Editing a minibinder against a GNAT N-acetyltransferase

The target is a GNAT superfamily N-acetyltransferase from the Rhizobium/Agrobacterium group: MTSDNEQFELQFLDGSQERCINREARDFCLEMIRQTYAIDYHAQWHADLDALLQTGDGNWYAEASRGAFCVVYNASGNMIATGGLHGFSRKPGTVARLGPRYDQHAAVCQLVRVYLAPCMRGKGLGTRIVTRLEETALKLGYQISYLHADALAASTLRFWEHCGYREFGRFSYDANGRVDMSVDFDKPLC

The starting binder, 85 residues long, is: DLSFIKYWDDVYALALIENLKQDFDNPVLKELYEKLSKGGSLSKEDKERLYEAVKEIYKSPEGKEIVEKVLKFIFRRMKNGFGAF

Structure prediction before any mutation:
């Protein structure tokens, strides 16, 4: 539930939208990543954010690509949150690691880039974004929603559990001279 | 002051160990890493041993610098993390 005193506009990006909105969404995500993880842009790790700037099949978040991406603006017109989804099979490393878990990879989406500006956390906005992404995933024919989140972010892990996601694994990975850790979550979509 | 390490949850202890073992060949870090990587939990005594090992590393200028960088990274994630990758 949003604050009684604030109005938020959630909108999904579509193929007819101005490319400046997609660039703003990409830049917002990169800034959240920089602020939270101290990670600057890296073409390999952030290829999906570059895909937002592409047309046609190059845009992982286009409906024709079985993706979706939404942004949230406050009443002043400032972007304050994002959320995206794409097919599970978009990331070969994830498929290599988790492929055996799922019988039908085409039935699995991955939630990505769910970011809230720090001042917007704890107000129910995250839940609204996830609900809209899950509804969209169902419309696109997905049956399972997968994601991973930072193992060190306890409030984030509780948030995903609150959304009905269940932890099934953990993994560590090299983040350019540092070892980061993630928790695997998924949820059947009903 | 590093005494908070004695009371950290296992996930933070693991993050600290994984990042310190890259630069320091410390047998306590190695032992506790193996325990955690096999799904084990750290006892109170294990966390006291971790604390003492990190204190020993912290005594040198190089060790101090690395420990502080790793701790700053962990705390940033504890305080500011939200979302999904």
């Amino acid at each position: 539930m949003t604050s009684d005193n604030e109005q938020f506009e959630l909108q999904f990006l579509d193929g007819s939208q101005e490319r400046c909105i997609n660039r703003e969404a990409r830049d917002f995500c990169l800034e959240m990543i920089r602020q939270t993880y101290a990670i600057d842009y890296h073409a390999q790790w952030h290829a999906d954010l570059d895909a937002l700037l592409q047309t046609g099949d190059g845009n992982w978040y286009a409906e024709a690509s079985r993706g979706a991406f939404c942004v949230v603006y406050n009443a002043s017109g400032n972007m304050i949150a994002t959320g995206g989804l794409h097919g599970f099979s978009r990331k070969p490393g994830t498929v290599a690691r988790l492929g055996p878990r799922y019988d039908q990879h085409a039935a699995v989406c991955q939630l990505v880039r769910v970011y809230l500006a720090p001042c917007m956390r704890g107000k129910g906005l995250g839940t609204r974004i996830v609900t809209r992404l899950e509804e969209t995933a169902l419309k696109l024919g997905y049956q399972i929603s997968y994601l991973h989140a930072d193992a060190l972010a306890a409030s984030t892990l509780r948030f995903w559990e609150h959304c009905g996601y269940r932890e099934f694994g953990r993994f560590s990975y090299d983040a350019n001279g540092r070892v980061d850790m993630s928790v695997d979550f998924d949820k059947p979509l009903c | 002051d590093l005494s908070f390490i004695k009371y950290w949850d296992d996930v933070y202890a693991l993050a600290l160990i994984e990042n310190l073992k890259q630069d320091f060949d410390n047998p306590v870090l190695k032992e506790l890493y193996e325990k955690l990587s096999k799904g084990g939990s750290l006892s109170k005594e294990d966390k006291e041993r971790l604390y003492e090992a990190v204190k020993e590393i912290y005594k040198s200028p190089e060790g101090k610098e690395i420990v502080e960088k790793v701790l700053k990274f962990i705390f940033r994630r504890m305080k500011n993390g939200f979302g999904a990758f």

Binder helices 2 and 5 flank target Leu152 and reach the strand carrying target Arg178 to Met181. The binder's tail, residues 81 to 85, runs past target Thr156 and Trp160 to form backbone hydrogen bonds with the target's strands.

All structures and effects on binding here are computed predictions, not measurements. Each design is compared with its parent, the best design so far. Edited residues belong to the binder, and the partners they touch belong to the target.

1. Phe73→Ile and Arg77→Ala alter helix 5, where Phe73 lies against target Leu152, Arg178 and Asp180, and Arg77 forms salt bridges with Asp150 and Asp180. The pair is predicted to be strongly deleterious, and no reliable pose emerges. Lost aromatic packing, lost charge pairing or both may be responsible.

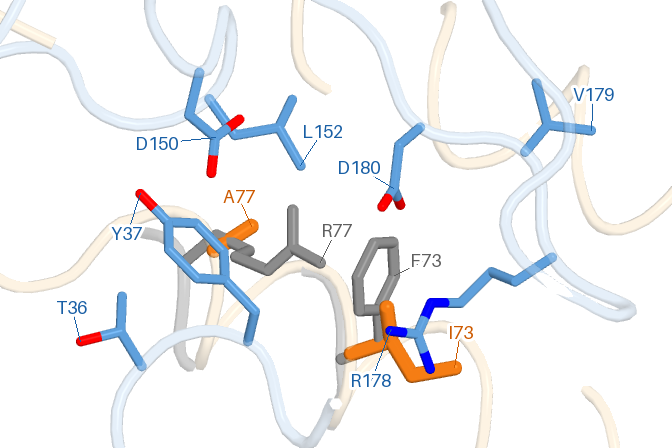
Arg77→Ala and Phe73→Ile overlaid on the parent's pose, with old side chains gray, new ones orange, and target residues including Asp150, Leu152 and Asp180 blue. Dashes in these pictures mark polar contacts in a single prediction; the discussion ignores those that don't recur across predictions.

2. Phe73→Glu replaces the ring beside target Leu152, and Gly81→Thr enlarges a tail residue whose backbone bonds to Thr156. Predicted binding is much weaker, with the binder's placement uncertain. A carboxylate may be unwelcome near Leu152 and Asp180, or branched threonine may crowd the tail.

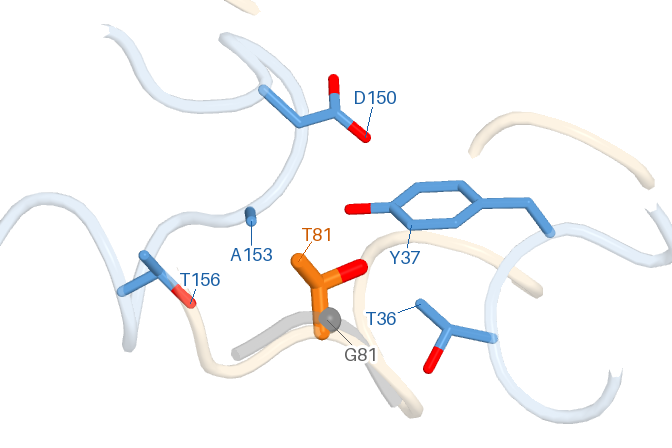
Gly81→Thr with target Tyr37, Asp150 and Thr156.

3. Arg76→Lys and Arg77→Gln change neighbours in helix 5. Arg76 bonds to the backbone of target Gln35 and touches Thr36 and Ala38, while Arg77 pairs with the two aspartates. Predicted affinity is far lower, and the pose is unresolved. Lysine keeps its position's charge, so neutralizing position 77 is the likelier cause.

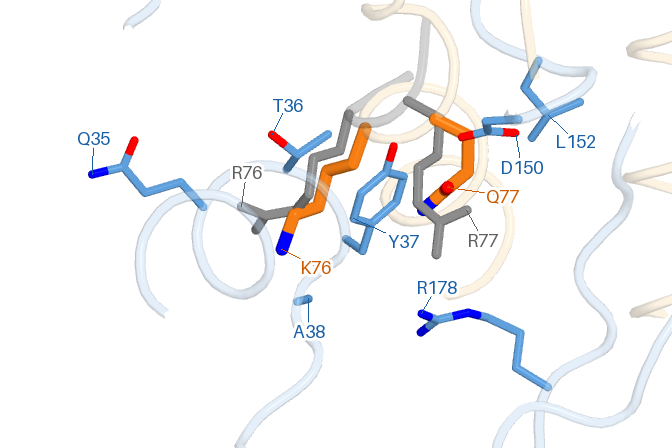
Arg76→Lys and Arg77→Gln overlaid on the parent's pose, near target Gln35 and Asp150.

4. Leu14→Tyr changes a helix 2 contact with target Met181. Phe85→Ala removes the terminal ring, which touches Tyr37 and His148. Predicted binding is weaker. Without a dependable pose, a gap left by the ring and a poor fit for tyrosine are both plausible.

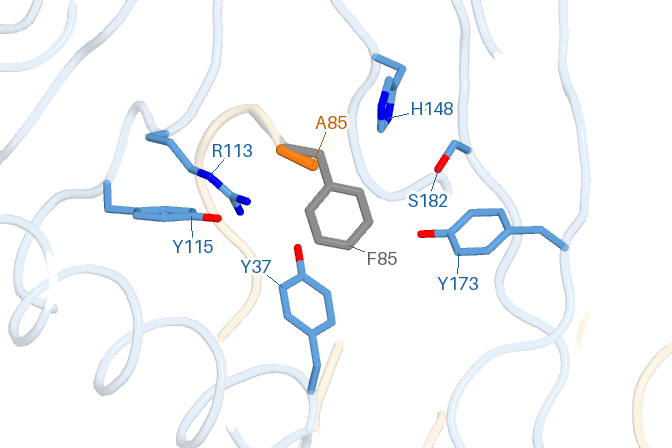
Phe85→Ala with target Tyr37, His148 and Tyr173.

5. Arg76→Gln and Arg77→Glu replace the arginines facing target Gln35 and the aspartate pair, respectively. The predicted effect is severely deleterious, leaving no trustworthy pose. Glutamate would probably be repelled by target Asp150 and Asp180.

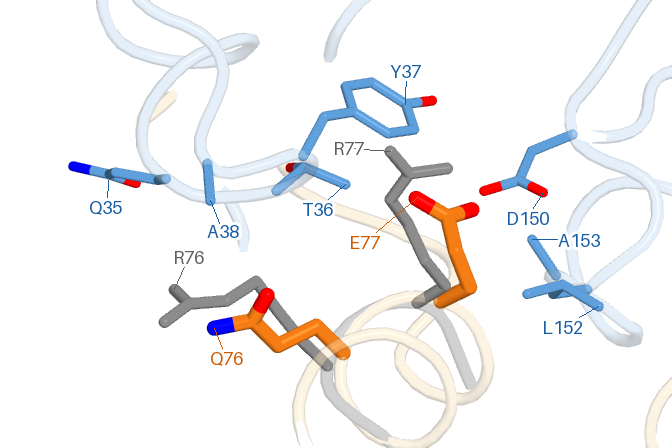
Arg76→Gln and Arg77→Glu overlaid on the parent's pose, near target Gln35, Tyr37 and Asp150.

6. Arg76→Gln, beside target Gln35, now accompanies Gly81→Arg, at the backbone contact with Thr156. The combination is predicted to be neutral, and the parent stays. Both positions keep their hydrogen bonds, although some packing is lost. Arg76 thus appears replaceable, which implicates position 77 in designs 3 and 5.

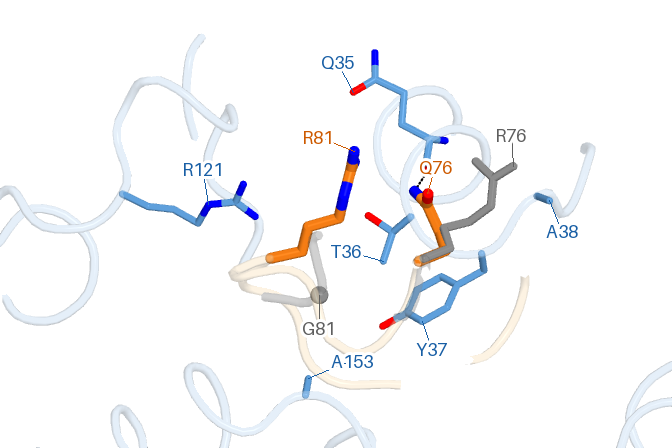
Gly81→Arg and Arg76→Gln with target Gln35, Thr36 and Arg121.

7. Phe73→Ile and Phe82→Thr remove two rings, one beside target Leu152 and the other among Leu116, Arg121 and Phe159. Predicted affinity is much lower, and the binder cannot be placed reliably. Threonine may be too small and polar for that largely hydrophobic pocket, but its effect is not isolated.

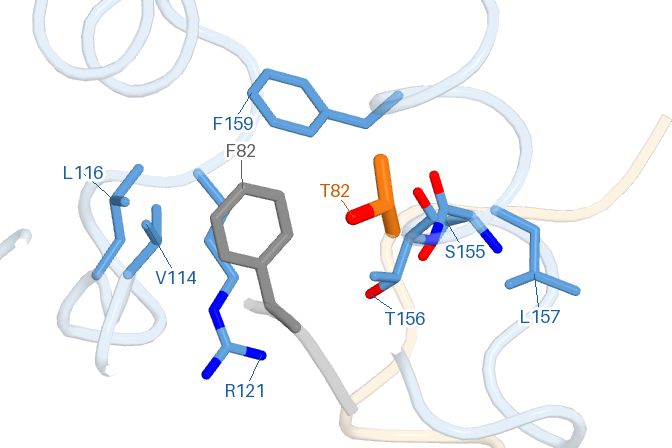
Phe82→Thr overlaid on the parent's pose, among target Leu116, Arg121 and Phe159.

8. Gln22→Phe alters a helix 2 residue that grazes target Gly177 and Val179, while Phe73→Gln replaces the ring against Leu152 and Arg178. Predicted binding is far weaker, with no settled pose. Every design lacking that ring has so far fared poorly, suggesting that its packing matters.

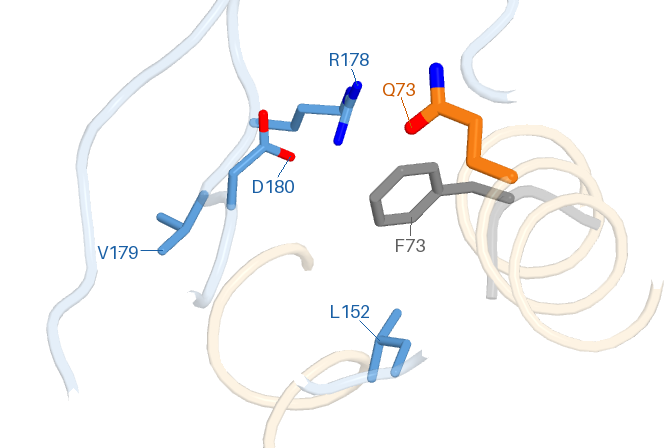
Phe73→Gln with target Leu152, Arg178 and Asp180.

9. Glu18→Phe changes a helix 2 residue hydrogen-bonded to target Ser172. Ala84→Asn changes a tail residue that pairs with the backbone of Arg113 and Val114 and touches Leu147 and Trp160. Together they are predicted to be highly deleterious. The pose is uncertain, but phenylalanine cannot make glutamate's bond, and asparagine may fit poorly in alanine's nonpolar niche.

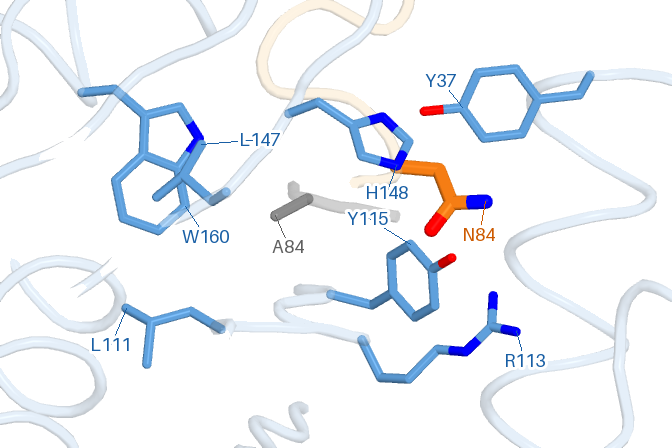
Ala84→Asn overlaid on the parent's pose, near target Arg113, Leu147 and Trp160.

10. Tyr12→Ser shortens a helix 2 residue that covers target Leu152 and bonds to its backbone, and Phe85→Tyr adds a hydroxyl to the ring by Tyr37 and His148. Predicted affinity is sharply lower, and no credible pose results. Serine probably cannot reach Leu152, though the added hydroxyl could also contribute.

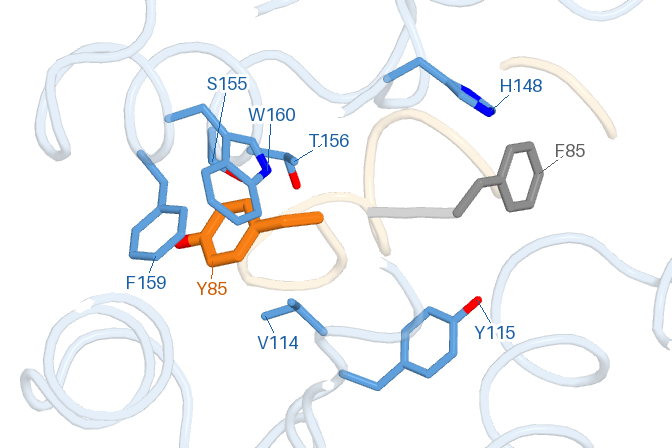
Phe85→Tyr overlaid on the parent's pose, with target His148, Phe159 and Trp160.

11. Phe82→Trp and Phe85→Arg exchange both tail rings, the first lying against target Leu116, Arg121 and Phe159, the second against Tyr37 and His148. Predicted binding is stronger, and this design becomes the parent. Trp82 keeps those packing partners and adds Val114, Gly126 and Thr156. Arg85 gives up His148 but forms a salt bridge with Asp180 and hydrogen bonds with Tyr173 and Arg113. Fuller packing and complementary charge may both help.

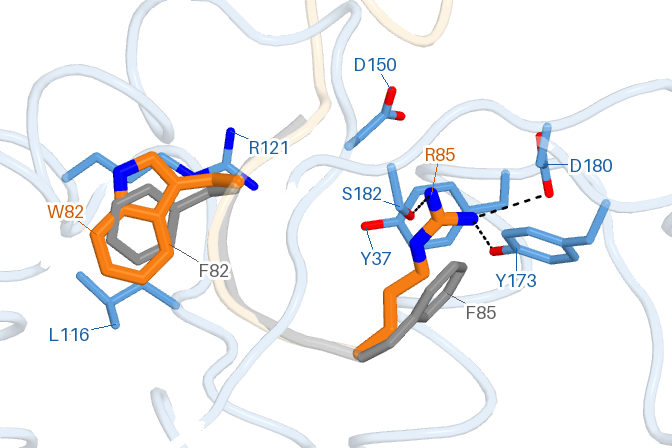
Phe82→Trp and Phe85→Arg with target Leu116, Arg121, Tyr173 and Asp180.

12. Trp82→Asp replaces the indole in the target's Leu116 pocket, and Ala84→Ile enlarges the methyl against Val114 and Trp160. The pair is predicted to be deleterious. Asp82 retains only Arg121, while Ile84 loses the backbone pairing with Arg113 and Val114 and moves toward target Met32 and Tyr37. An emptied pocket or excess bulk may displace the tail.

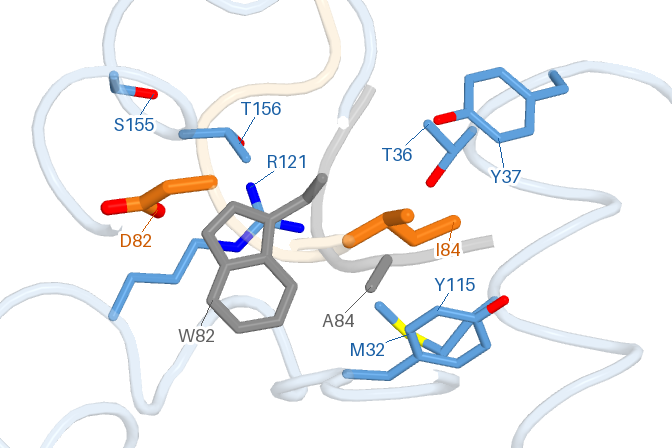
Ala84→Ile and Trp82→Asp near target Met32, Tyr37 and Arg121, with the parent overlaid on the new pose.

13. Gln22→Arg changes a residue now resting on target Val179, and Gly81→Ser changes one that now only brushes Thr156 and its surroundings. Predicted affinity is higher, so both edits are carried forward. Arg22 forms a salt bridge with Asp174, while Ser81 hydrogen-bonds to Asp150 and, through its backbone, to Thr156. Either new link to a carboxylate could explain the gain.

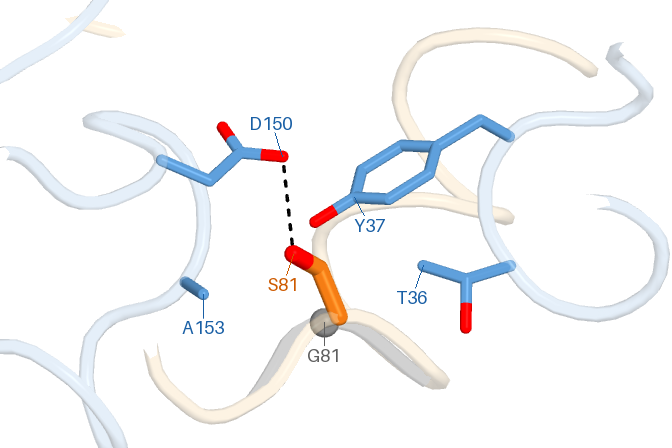
Gly81→Ser with target Thr36, Tyr37 and Asp150.

14. Arg22→Gln reverts the partner of target Asp174, and Phe73→Leu replaces a ring that in this parent contacts only Arg178. Predicted binding is weaker. Leu73 still meets Arg178, but Gln22 merely skims Asp174 and Val179. The missing salt bridge is a plausible cause, as is the missing ring.

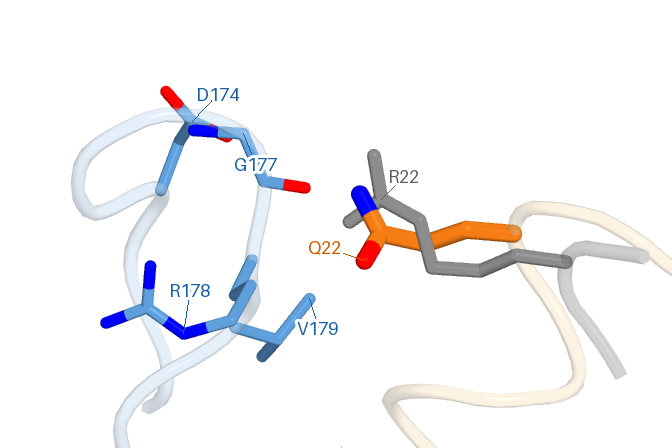
Arg22→Gln with target Asp174 and Val179.

15. Lys69→Glu and Phe73→Trp change two helix 5 residues near target Arg178, which the lysine scarcely reaches and the ring lies against. The edits are predicted to be beneficial, and both enter the parent. Glu69 forms a salt bridge with Arg178, and Trp73 spans Leu152, Arg178 and Asp180. The gain may come from replacing a like charge with an opposite one, from the broader ring, or from both.

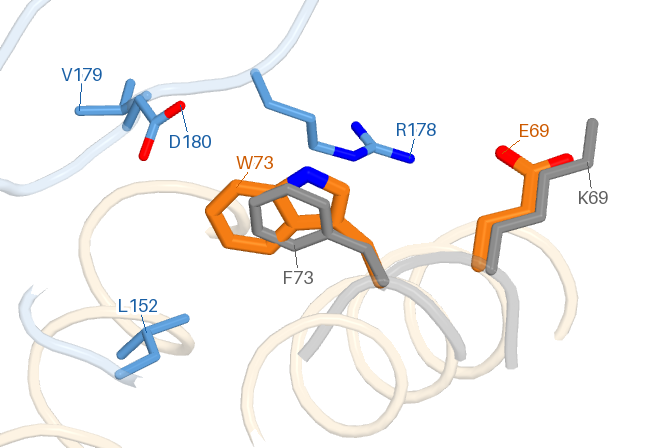
Phe73→Trp and Lys69→Glu with target Leu152, Arg178 and Asp180.

16. Leu14→Phe enlarges the residue on target Met181, while Glu18→Asp shortens the one touching Ser172 and Val179. Predicted affinity is far lower. Both positions keep their partners, so their own contacts do not explain the drop. Elsewhere, binder Tyr12 and Ser81 each lose a hydrogen bond and Trp73 leaves target Leu152, perhaps reflecting a shift of the binder.

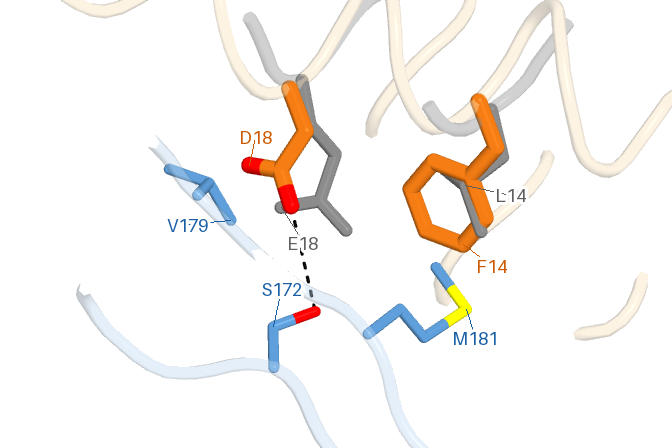
Glu18→Asp and Leu14→Phe with target Ser172, Val179 and Met181.

17. Leu14→Phe, at target Met181, now accompanies Asn80→Trp, at the end of helix 5, where the backbone bonds to Arg121. Predicted binding is essentially unchanged, and the parent is retained. Both contacts persist, and Trp80 adds Pro118 to no evident advantage. Phe14 seems tolerated, making Glu18→Asp the likelier cause in design 16.

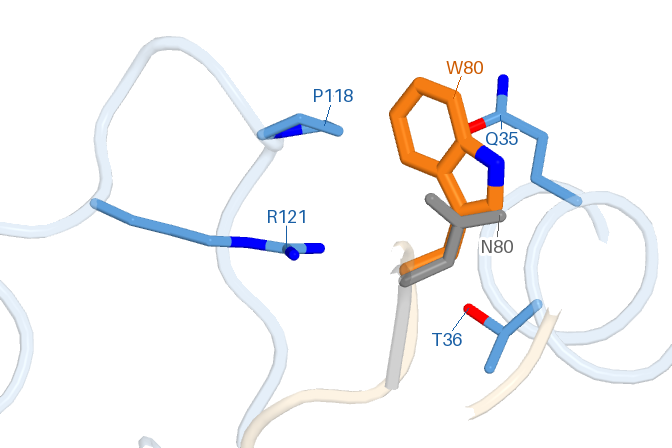
Asn80→Trp with target Thr36, Pro118 and Arg121.

The best overall is design 15, with a confidently modelled interface and much stronger predicted binding than the start. It carries Gln22→Arg, Lys69→Glu, Phe73→Trp, Gly81→Ser, Phe82→Trp and Phe85→Arg.

Its sequence is: DLSFIKYWDDVYALALIENLKRDFDNPVLKELYEKLSKGGSLSKEDKERLYEAVKEIYKSPEGKEIVEEVLKWIFRRMKNSWGAR

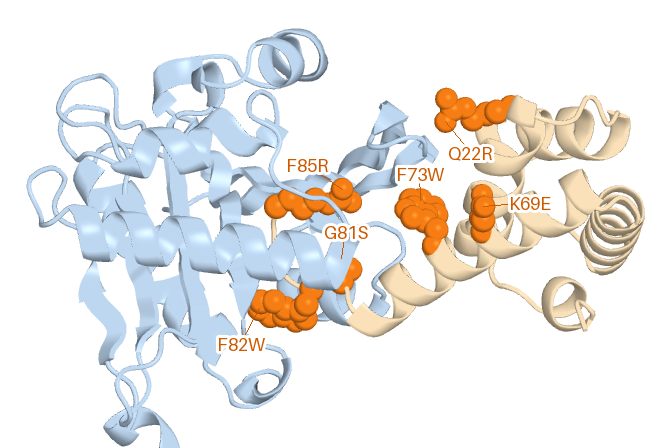
The final complex, with the target pale blue, the binder pale orange and side chains that differ from the start as orange spheres.

Because the edits come in pairs, preferences at single positions remain inferences. The predictions favor large aromatics at binder positions 73 and 82, with tryptophan covering target Leu152 and Arg178 at the first and filling the Leu116 and Phe159 pocket at the second. They also favor matched polar groups: binder Arg77 and Arg85 against target Asp150 and Asp180, binder Ser81 bonded to Asp150, and binder Glu69 opposite Arg178. Arginine appears to suit position 22, although its salt bridge to target Asp174 is absent from the final model.

The predictions further favor keeping binder Tyr12 on target Leu152, the full reach of binder Glu18 toward Ser172, and a small residue at 84 where the tail pairs with the target's backbone. Binder positions 14, 76 and 80 appear more permissive. The changes to avoid are removing or reversing the charge at 77, giving up the rings at 73 or 82, shortening 12 or 18, and adding bulk at 84.